# Swapping side chains on a minibinder for a Calditrichota response regulator

The starting design was a 93-residue minibinder that laid two helices and their connecting loop against its target, a response regulator from Calditrichota.

Target sequence: MRALIVEDNFTNRKILQRFLEDKFETDVAVDGLEAVAAFQEALNEGKPYNVIFLDIMMPNKDGMEVLRDIREYEEKRGIMGLDGVKIIMTSSLEGNHDILNAFKAGCEAYIVKPYNKQQIEARLAELGCDTVTV

Starting binder: SLSGPKLNAAEFEAARRALMRTANRDMAEPQREFDRIVADLERAMAAAGGGNLSDAQAREFIERLTAAKRREREYLRRVRRHYLDLLRRILQN

The binder's first helix rested on the target's Leu100 and Phe103, and its loop met the target's Asn96. The second helix ran across the target from Leu93, past Ile99 and Tyr110, to Leu82 and Asp83.

All structures and outcomes here came from prediction, and real binding may differ. Each variant was made from the baseline, the best design up to that point.

## p.Ile62Lys and p.Arg73Lys

The binder's Ile62 packed against the target's Ile99 and Tyr110. Its Arg73 touched the target's Leu82, Glu108 and Leu127 and hydrogen-bonded to the Glu126 backbone.

What these swaps did, basically, was slash predicted binding. No reliable pose emerged. Lys62 may have put a charge in a greasy patch, and Lys73 may have lacked arginine's reach, but their effects could not be separated.

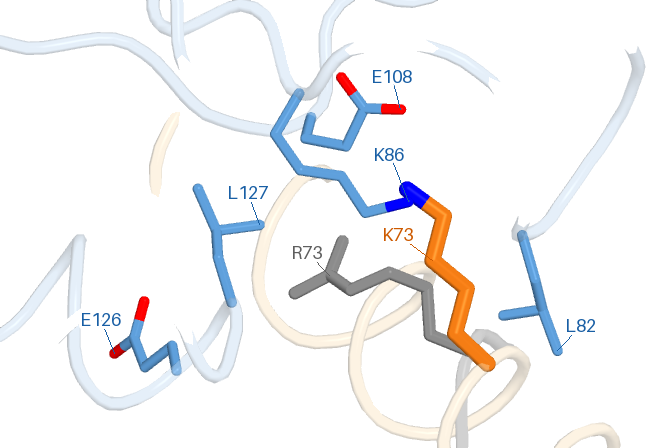
The p.Arg73Lys variant laid onto the earlier pose near target Leu82, Glu108 and Glu126, with the old side chain gray, the new one orange and target residues blue. Throughout, dashed lines are the polar contacts of just the one model drawn; some don't hold up in repeat predictions, and the text doesn't count them.

## p.Met45Leu and p.Arg73Pro

The binder's Met45 grazed the target's His97, while Arg73 bonded to the target's Glu126 backbone.

This variant was a far worse predicted binder than the baseline, with no dependable placement on the target. Proline is the likelier cause, since it disrupts helices and cannot donate hydrogen bonds.

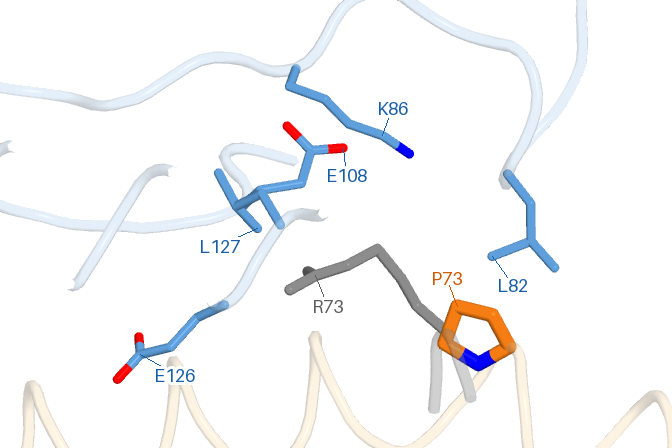
The p.Arg73Pro swap near target Leu82, Glu108, Glu126 and Leu127.

## p.Asp55Glu

Early in the second helix, Asp55 leaned on the target's Leu93.

With the swap in, predicted affinity was maintained. The longer Glu55 kept both the charge and the contact, so either length apparently fitted.

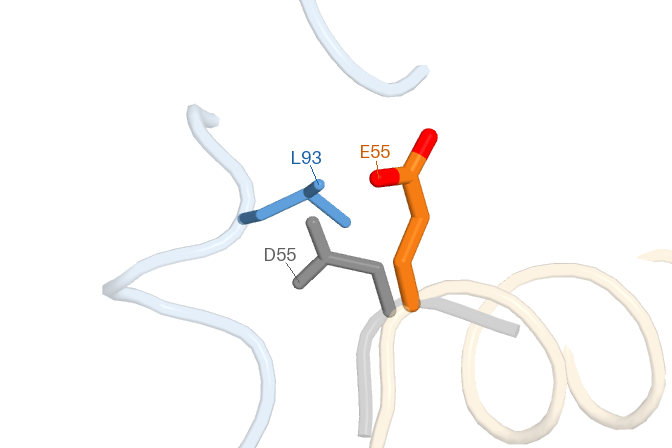
The p.Asp55Glu swap beside target Leu93.

## p.Met45Lys

Met45, in the first helix, only brushed the target's His97.

Following this swap, the binder was expected to bind about as strongly as before. Lys45 made no lasting contact, suggesting that the original touch contributed little.

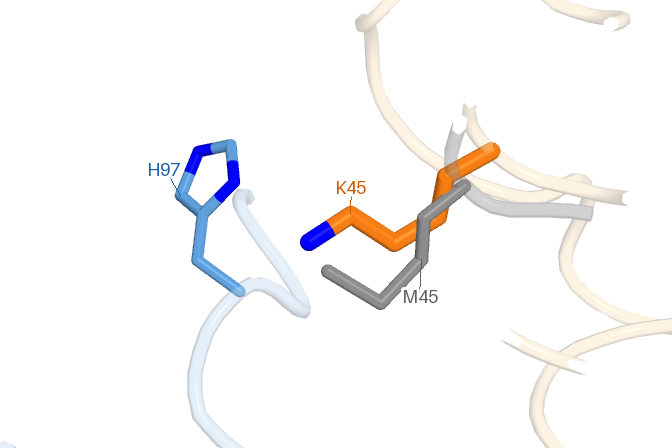
The p.Met45Lys swap near target His97.

## p.Thr22Ser

Thr22, also in the first helix, had no regular contact with the target.

Judging by the prediction, this variant may well bind as tightly as the baseline. Ser22 stayed clear too, so losing a methyl group there probably mattered little.

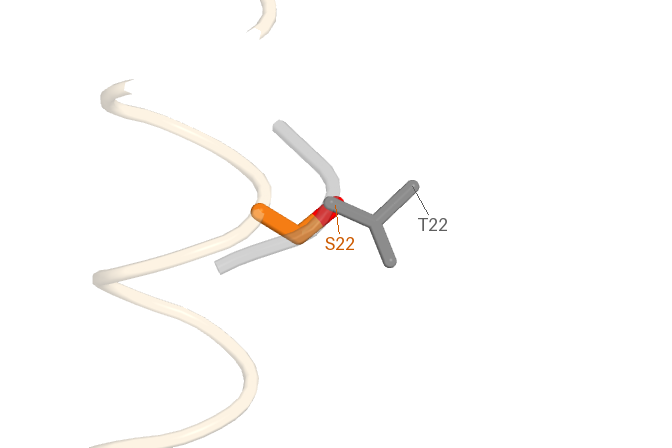
The p.Thr22Ser swap, with no target residue close enough to draw.

## p.Met45Asp and p.Ala58Arg

The binder's Met45 skimmed the target's His97, and its small Ala58 sat against the target's Asn96.

Together, the swaps reduced predicted binding. Asp45 hydrogen-bonded to the target's Asn96 and Arg58 reached its Ile99, but the binder's Leu53 and Arg73 lost their hydrogen bonds to Asn96 and Glu126, respectively. The bulky arginine may have nudged the binder out of position, though the aspartate could also have contributed.

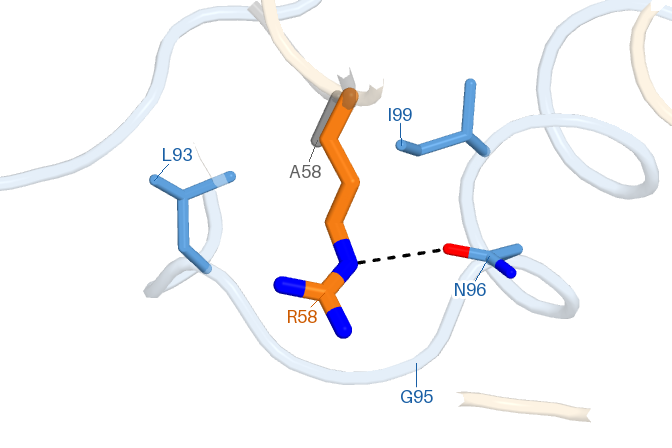
The p.Ala58Arg swap among target Leu93, Asn96 and Ile99.

## p.Leu53Ile, p.Thr66Met, p.Arg73Met and p.Arg80Trp

The backbone of the binder's Leu53 bonded to the target's Asn96, and Thr66 packed on the target's Ala109 and Arg123. Arg73 held the target's Glu126 backbone, while Arg80 lay on its Leu82 and formed a salt bridge with its Asp83.

The variant was a worse binder than the baseline in the model. Ile53 kept the backbone bond, and Met66 spread onto the target's Phe103 and Tyr110. However, Met73 lost its hydrogen bond, Trp80 hardly met the target, and the binder's Glu63 lost a salt bridge to the target's Arg123. The added packing seemingly could not repay those polar losses.

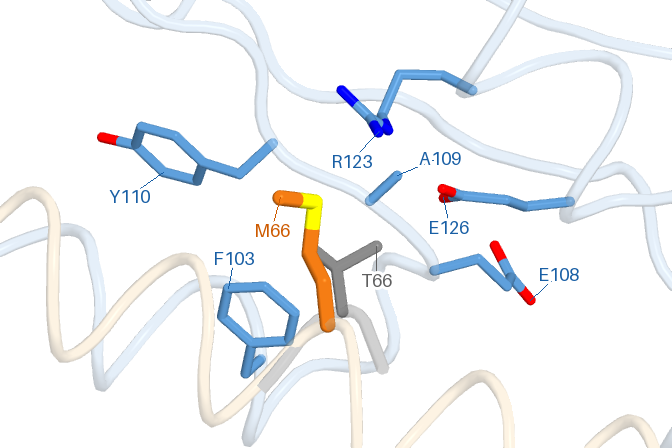
The p.Thr66Met swap near target Phe103, Ala109, Tyr110 and Arg123.

## p.Glu72Lys

Glu72, in the second helix, made no persistent contact with the target.

After this charge reversal, computed affinity improved, and the variant became the baseline. Lys72 made no lasting contact either, so the contacts did not explain the gain. A more positive helix might have suited the target's acidic Asp83, Glu108 and Glu126.

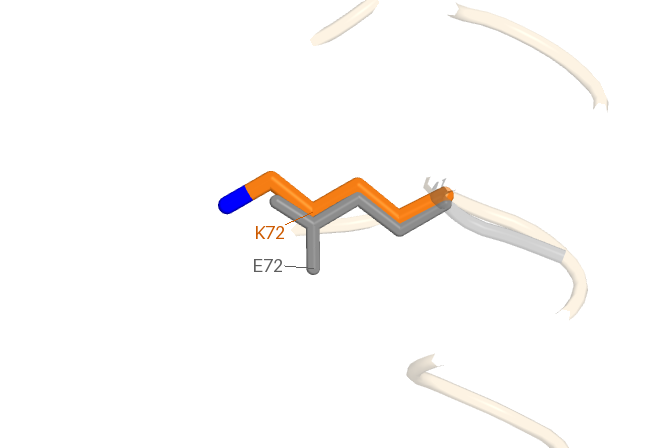
The p.Glu72Lys swap, with no target residue within drawing range.

## p.Phe34Trp and p.Val38Ile

The binder's Phe34 and Val38 rested on the target's Phe103 and Leu100, respectively.

Following these swaps, the binder was predicted to bind more weakly. Both larger residues kept their partners, but the binder's Glu42 no longer packed on Leu100. The extra bulk may have propped the first helix away.

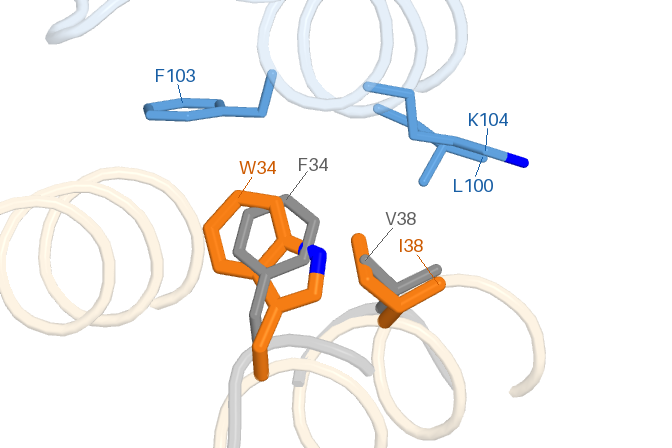
The p.Val38Ile and p.Phe34Trp swaps against target Leu100, Phe103 and Lys104.

## p.Phe34Tyr and p.Arg73Lys

Phe34 lay on the target's Phe103. Arg73 touched the target's Leu82 and Leu127 and bonded to its Glu126 backbone.

On the modelled evidence, this variant may well bind far less tightly than the baseline. Tyr34 scarcely reached Phe103. Lys73 formed a salt bridge with the target's Glu108 but lost the backbone bond and, like the binder's Arg77, sat near the target's positive Lys86. Arg77 also lost its bond to the target's Leu127 backbone. Weaker packing and charge repulsion could both have been responsible.

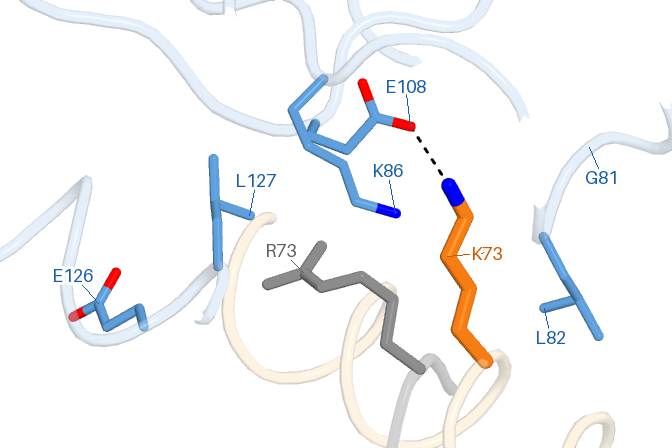
The p.Arg73Lys swap near target Leu82, Lys86, Glu108 and Glu126.

## p.Ala39Arg and p.Asn52Asp

The binder's Ala39 had no settled target contact, and Asn52, in the loop, grazed the target's Asn96.

These swaps basically left predicted binding as it was and were not kept. Arg39 found no partner, and Asp52 only brushed the target's Glu94, Asn96 and His97, presumably too lightly to matter.

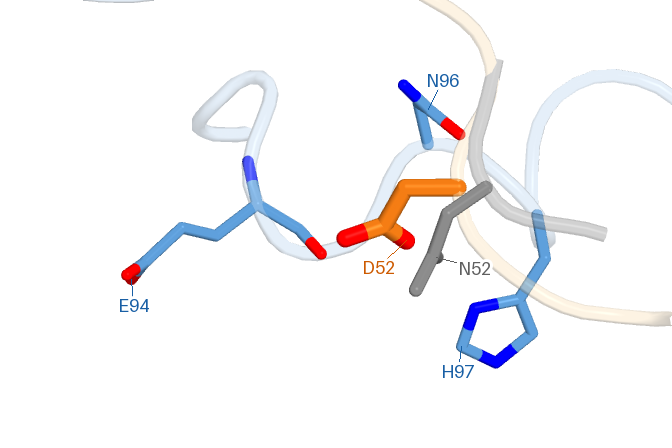
The p.Asn52Asp swap near target Glu94, Asn96 and His97.

## p.Gln31Arg, p.Val38Ala, p.Leu41Phe and p.Asn52Asp

The binder's Gln31 stood clear of the target, Val38 and Leu41 shared the target's Leu100, and Asn52 skimmed its Asn96.

This variant was a better predicted binder and became the baseline. Arg31 stayed clear, Ala38 kept Leu100, Phe41 covered the target's Ile99 as well as Leu100, and Asp52 hydrogen-bonded to the target's Gly95 backbone. The binder's Phe34 and Leu65 now also reached Leu100. A smaller residue beside a larger ring may have let the helices settle closer, although no swap could be credited alone.

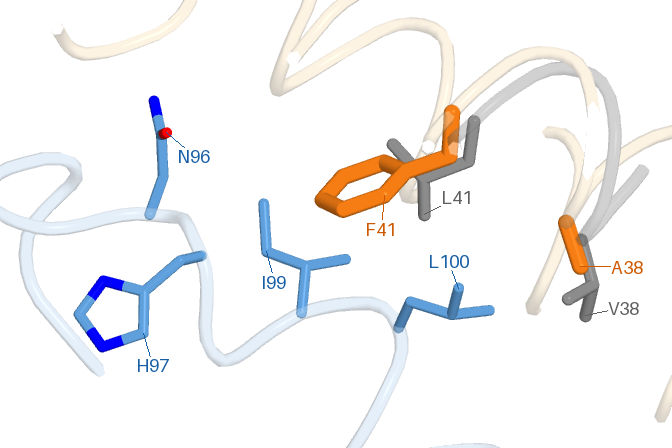
The p.Leu41Phe and p.Val38Ala swaps near target Ile99 and Leu100.

## p.Pro30Leu and p.Ala39Arg

Neither Pro30 nor Ala39, both in the first helix, consistently touched the target.

With both swapped, predicted affinity improved, giving a new baseline. The new side chains also stayed off the target, leaving the gain unexplained by contacts. Removing a proline may have steadied the helix, but that swap was not tested separately.

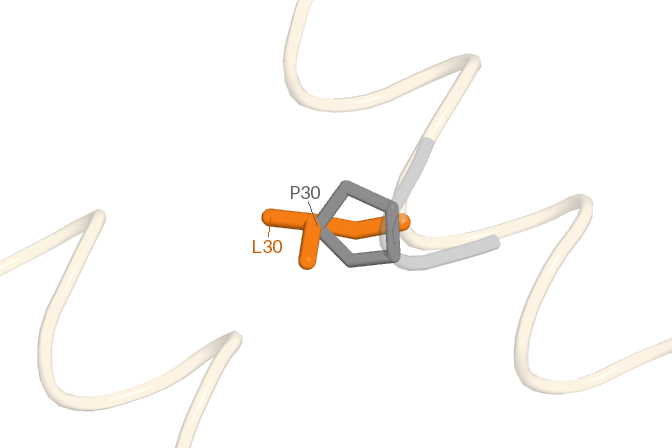
The p.Pro30Leu swap, with no target residue near enough to show.

## p.Leu65Val

From the second helix, Leu65 packed on the target's Leu100 and Phe103.

Following this swap, the binder was expected to bind far more weakly. Val65 reached only Phe103. The binder's Thr66 also lost the target's Phe103 and Ala109, and Arg73 lost a salt bridge it had by then formed with the target's Glu108. Valine is shorter and less at home in helices, so it probably left a gap and unsettled its neighbors.

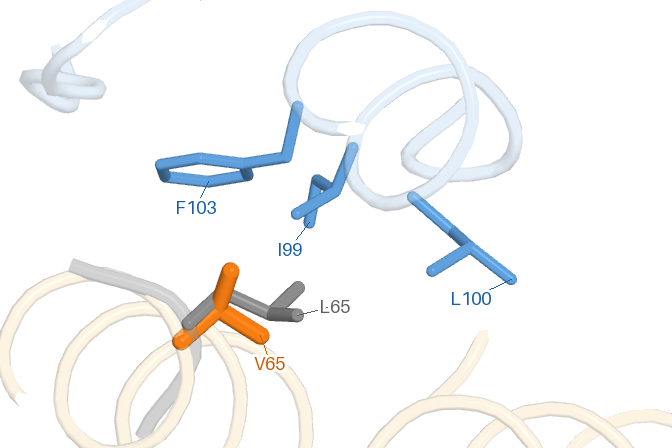
The p.Leu65Val swap facing target Ile99, Leu100 and Phe103.

## p.Asp52Tyr

The binder's Asp52 now hydrogen-bonded to the target's Gly95 backbone and His97.

Taken alone, this swap was predicted to leave binding about as tight, and it was not kept. Tyr52 packed on the target's Asn96 and His97, perhaps making up for the lost bonds.

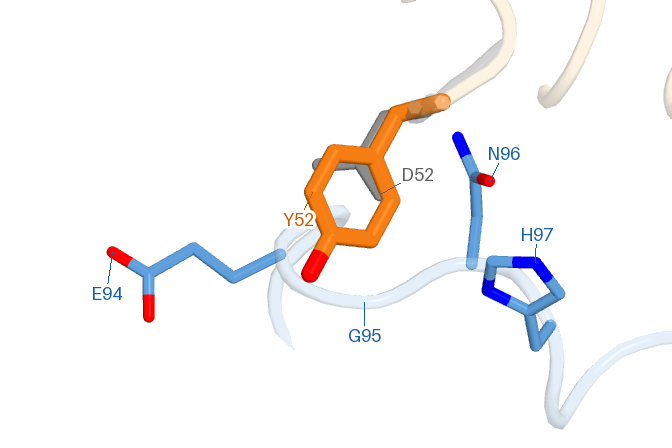
The p.Asp52Tyr swap near target Gly95, Asn96 and His97.

## p.Ala38Met, p.Gly51Asn, p.Leu65Val and p.Leu76Trp

The binder's Ala38 touched the target's Leu100, Gly51 grazed its His97, Leu65 covered its Leu100 and Phe103, and Leu76 lay on its Leu82.

What this set did was sharply reduce predicted binding, leaving no trustworthy pose. Val65 had already been costly alone and may account for much of that. The other swaps' effects could not be read.

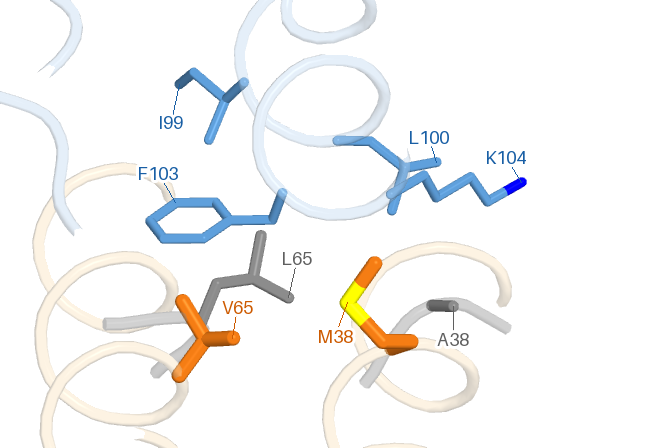
The p.Ala38Met and p.Leu65Val swaps near target Leu100 and Phe103.

## p.Asp52Asn

Asp52 held the target's Gly95 backbone and His97 through hydrogen bonds.

This variant was about as good a predicted binder as the baseline, which stayed in place. Asn52 simply rested on the target's Asn96, again suggesting that those bonds were dispensable.

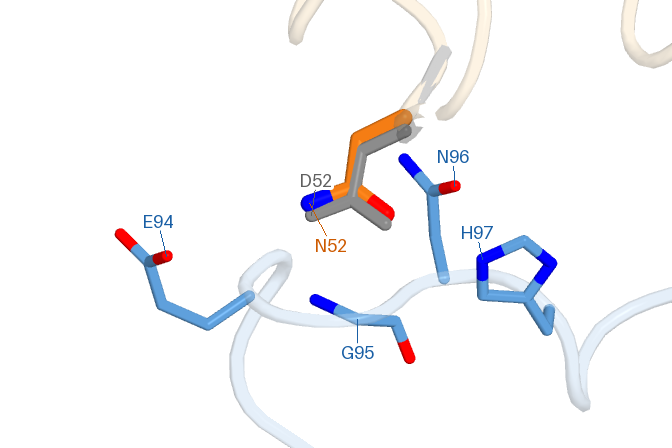
The p.Asp52Asn swap near target Gly95, Asn96 and His97.

## The final design and what the target wants

The best design carried p.Pro30Leu, p.Gln31Arg, p.Val38Ala, p.Ala39Arg, p.Leu41Phe, p.Asn52Asp and p.Glu72Lys. It was predicted to bind far better than the start, with a confidently modelled interface.

Final binder: SLSGPKLNAAEFEAARRALMRTANRDMAELRREFDRIARDFERAMAAAGGGDLSDAQAREFIERLTAAKRRKREYLRRVRRHYLDLLRRILQN

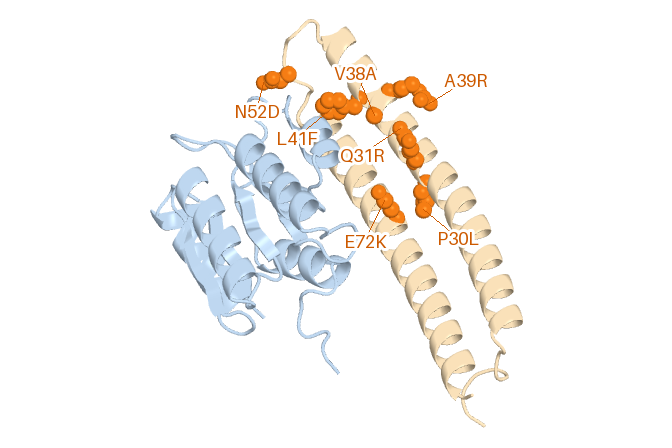
The final complex, with the target pale blue, the binder pale orange and side chains that differ from the start as orange spheres.

The predictions favored a snug hydrophobic cover for the target's Ile99, Leu100, Phe103 and Tyr110, supplied by the binder's Phe34, Ala38, Phe41, Ile62 and Leu65. The evidence for leucine at 65 was the most direct.

Around that patch, they favored keeping the binder's Arg73, Arg77 and Arg80, which reached the target's Glu108, the Glu126 and Leu127 backbones, and Asp83. The binder's Glu42 and Glu63 complemented the target's Lys104 and Arg123. Binder positions 22, 45, 52 and 55 tolerated the single swaps tried. Away from the contacts, Lys72 was favored, as was Leu30 paired with Arg39.

The predictions argued against valine at binder position 65. Less certainly, since these swaps came in groups, they also argued against replacing Arg73, putting a charge at 62, or adding bulk at 34, 38 or 58.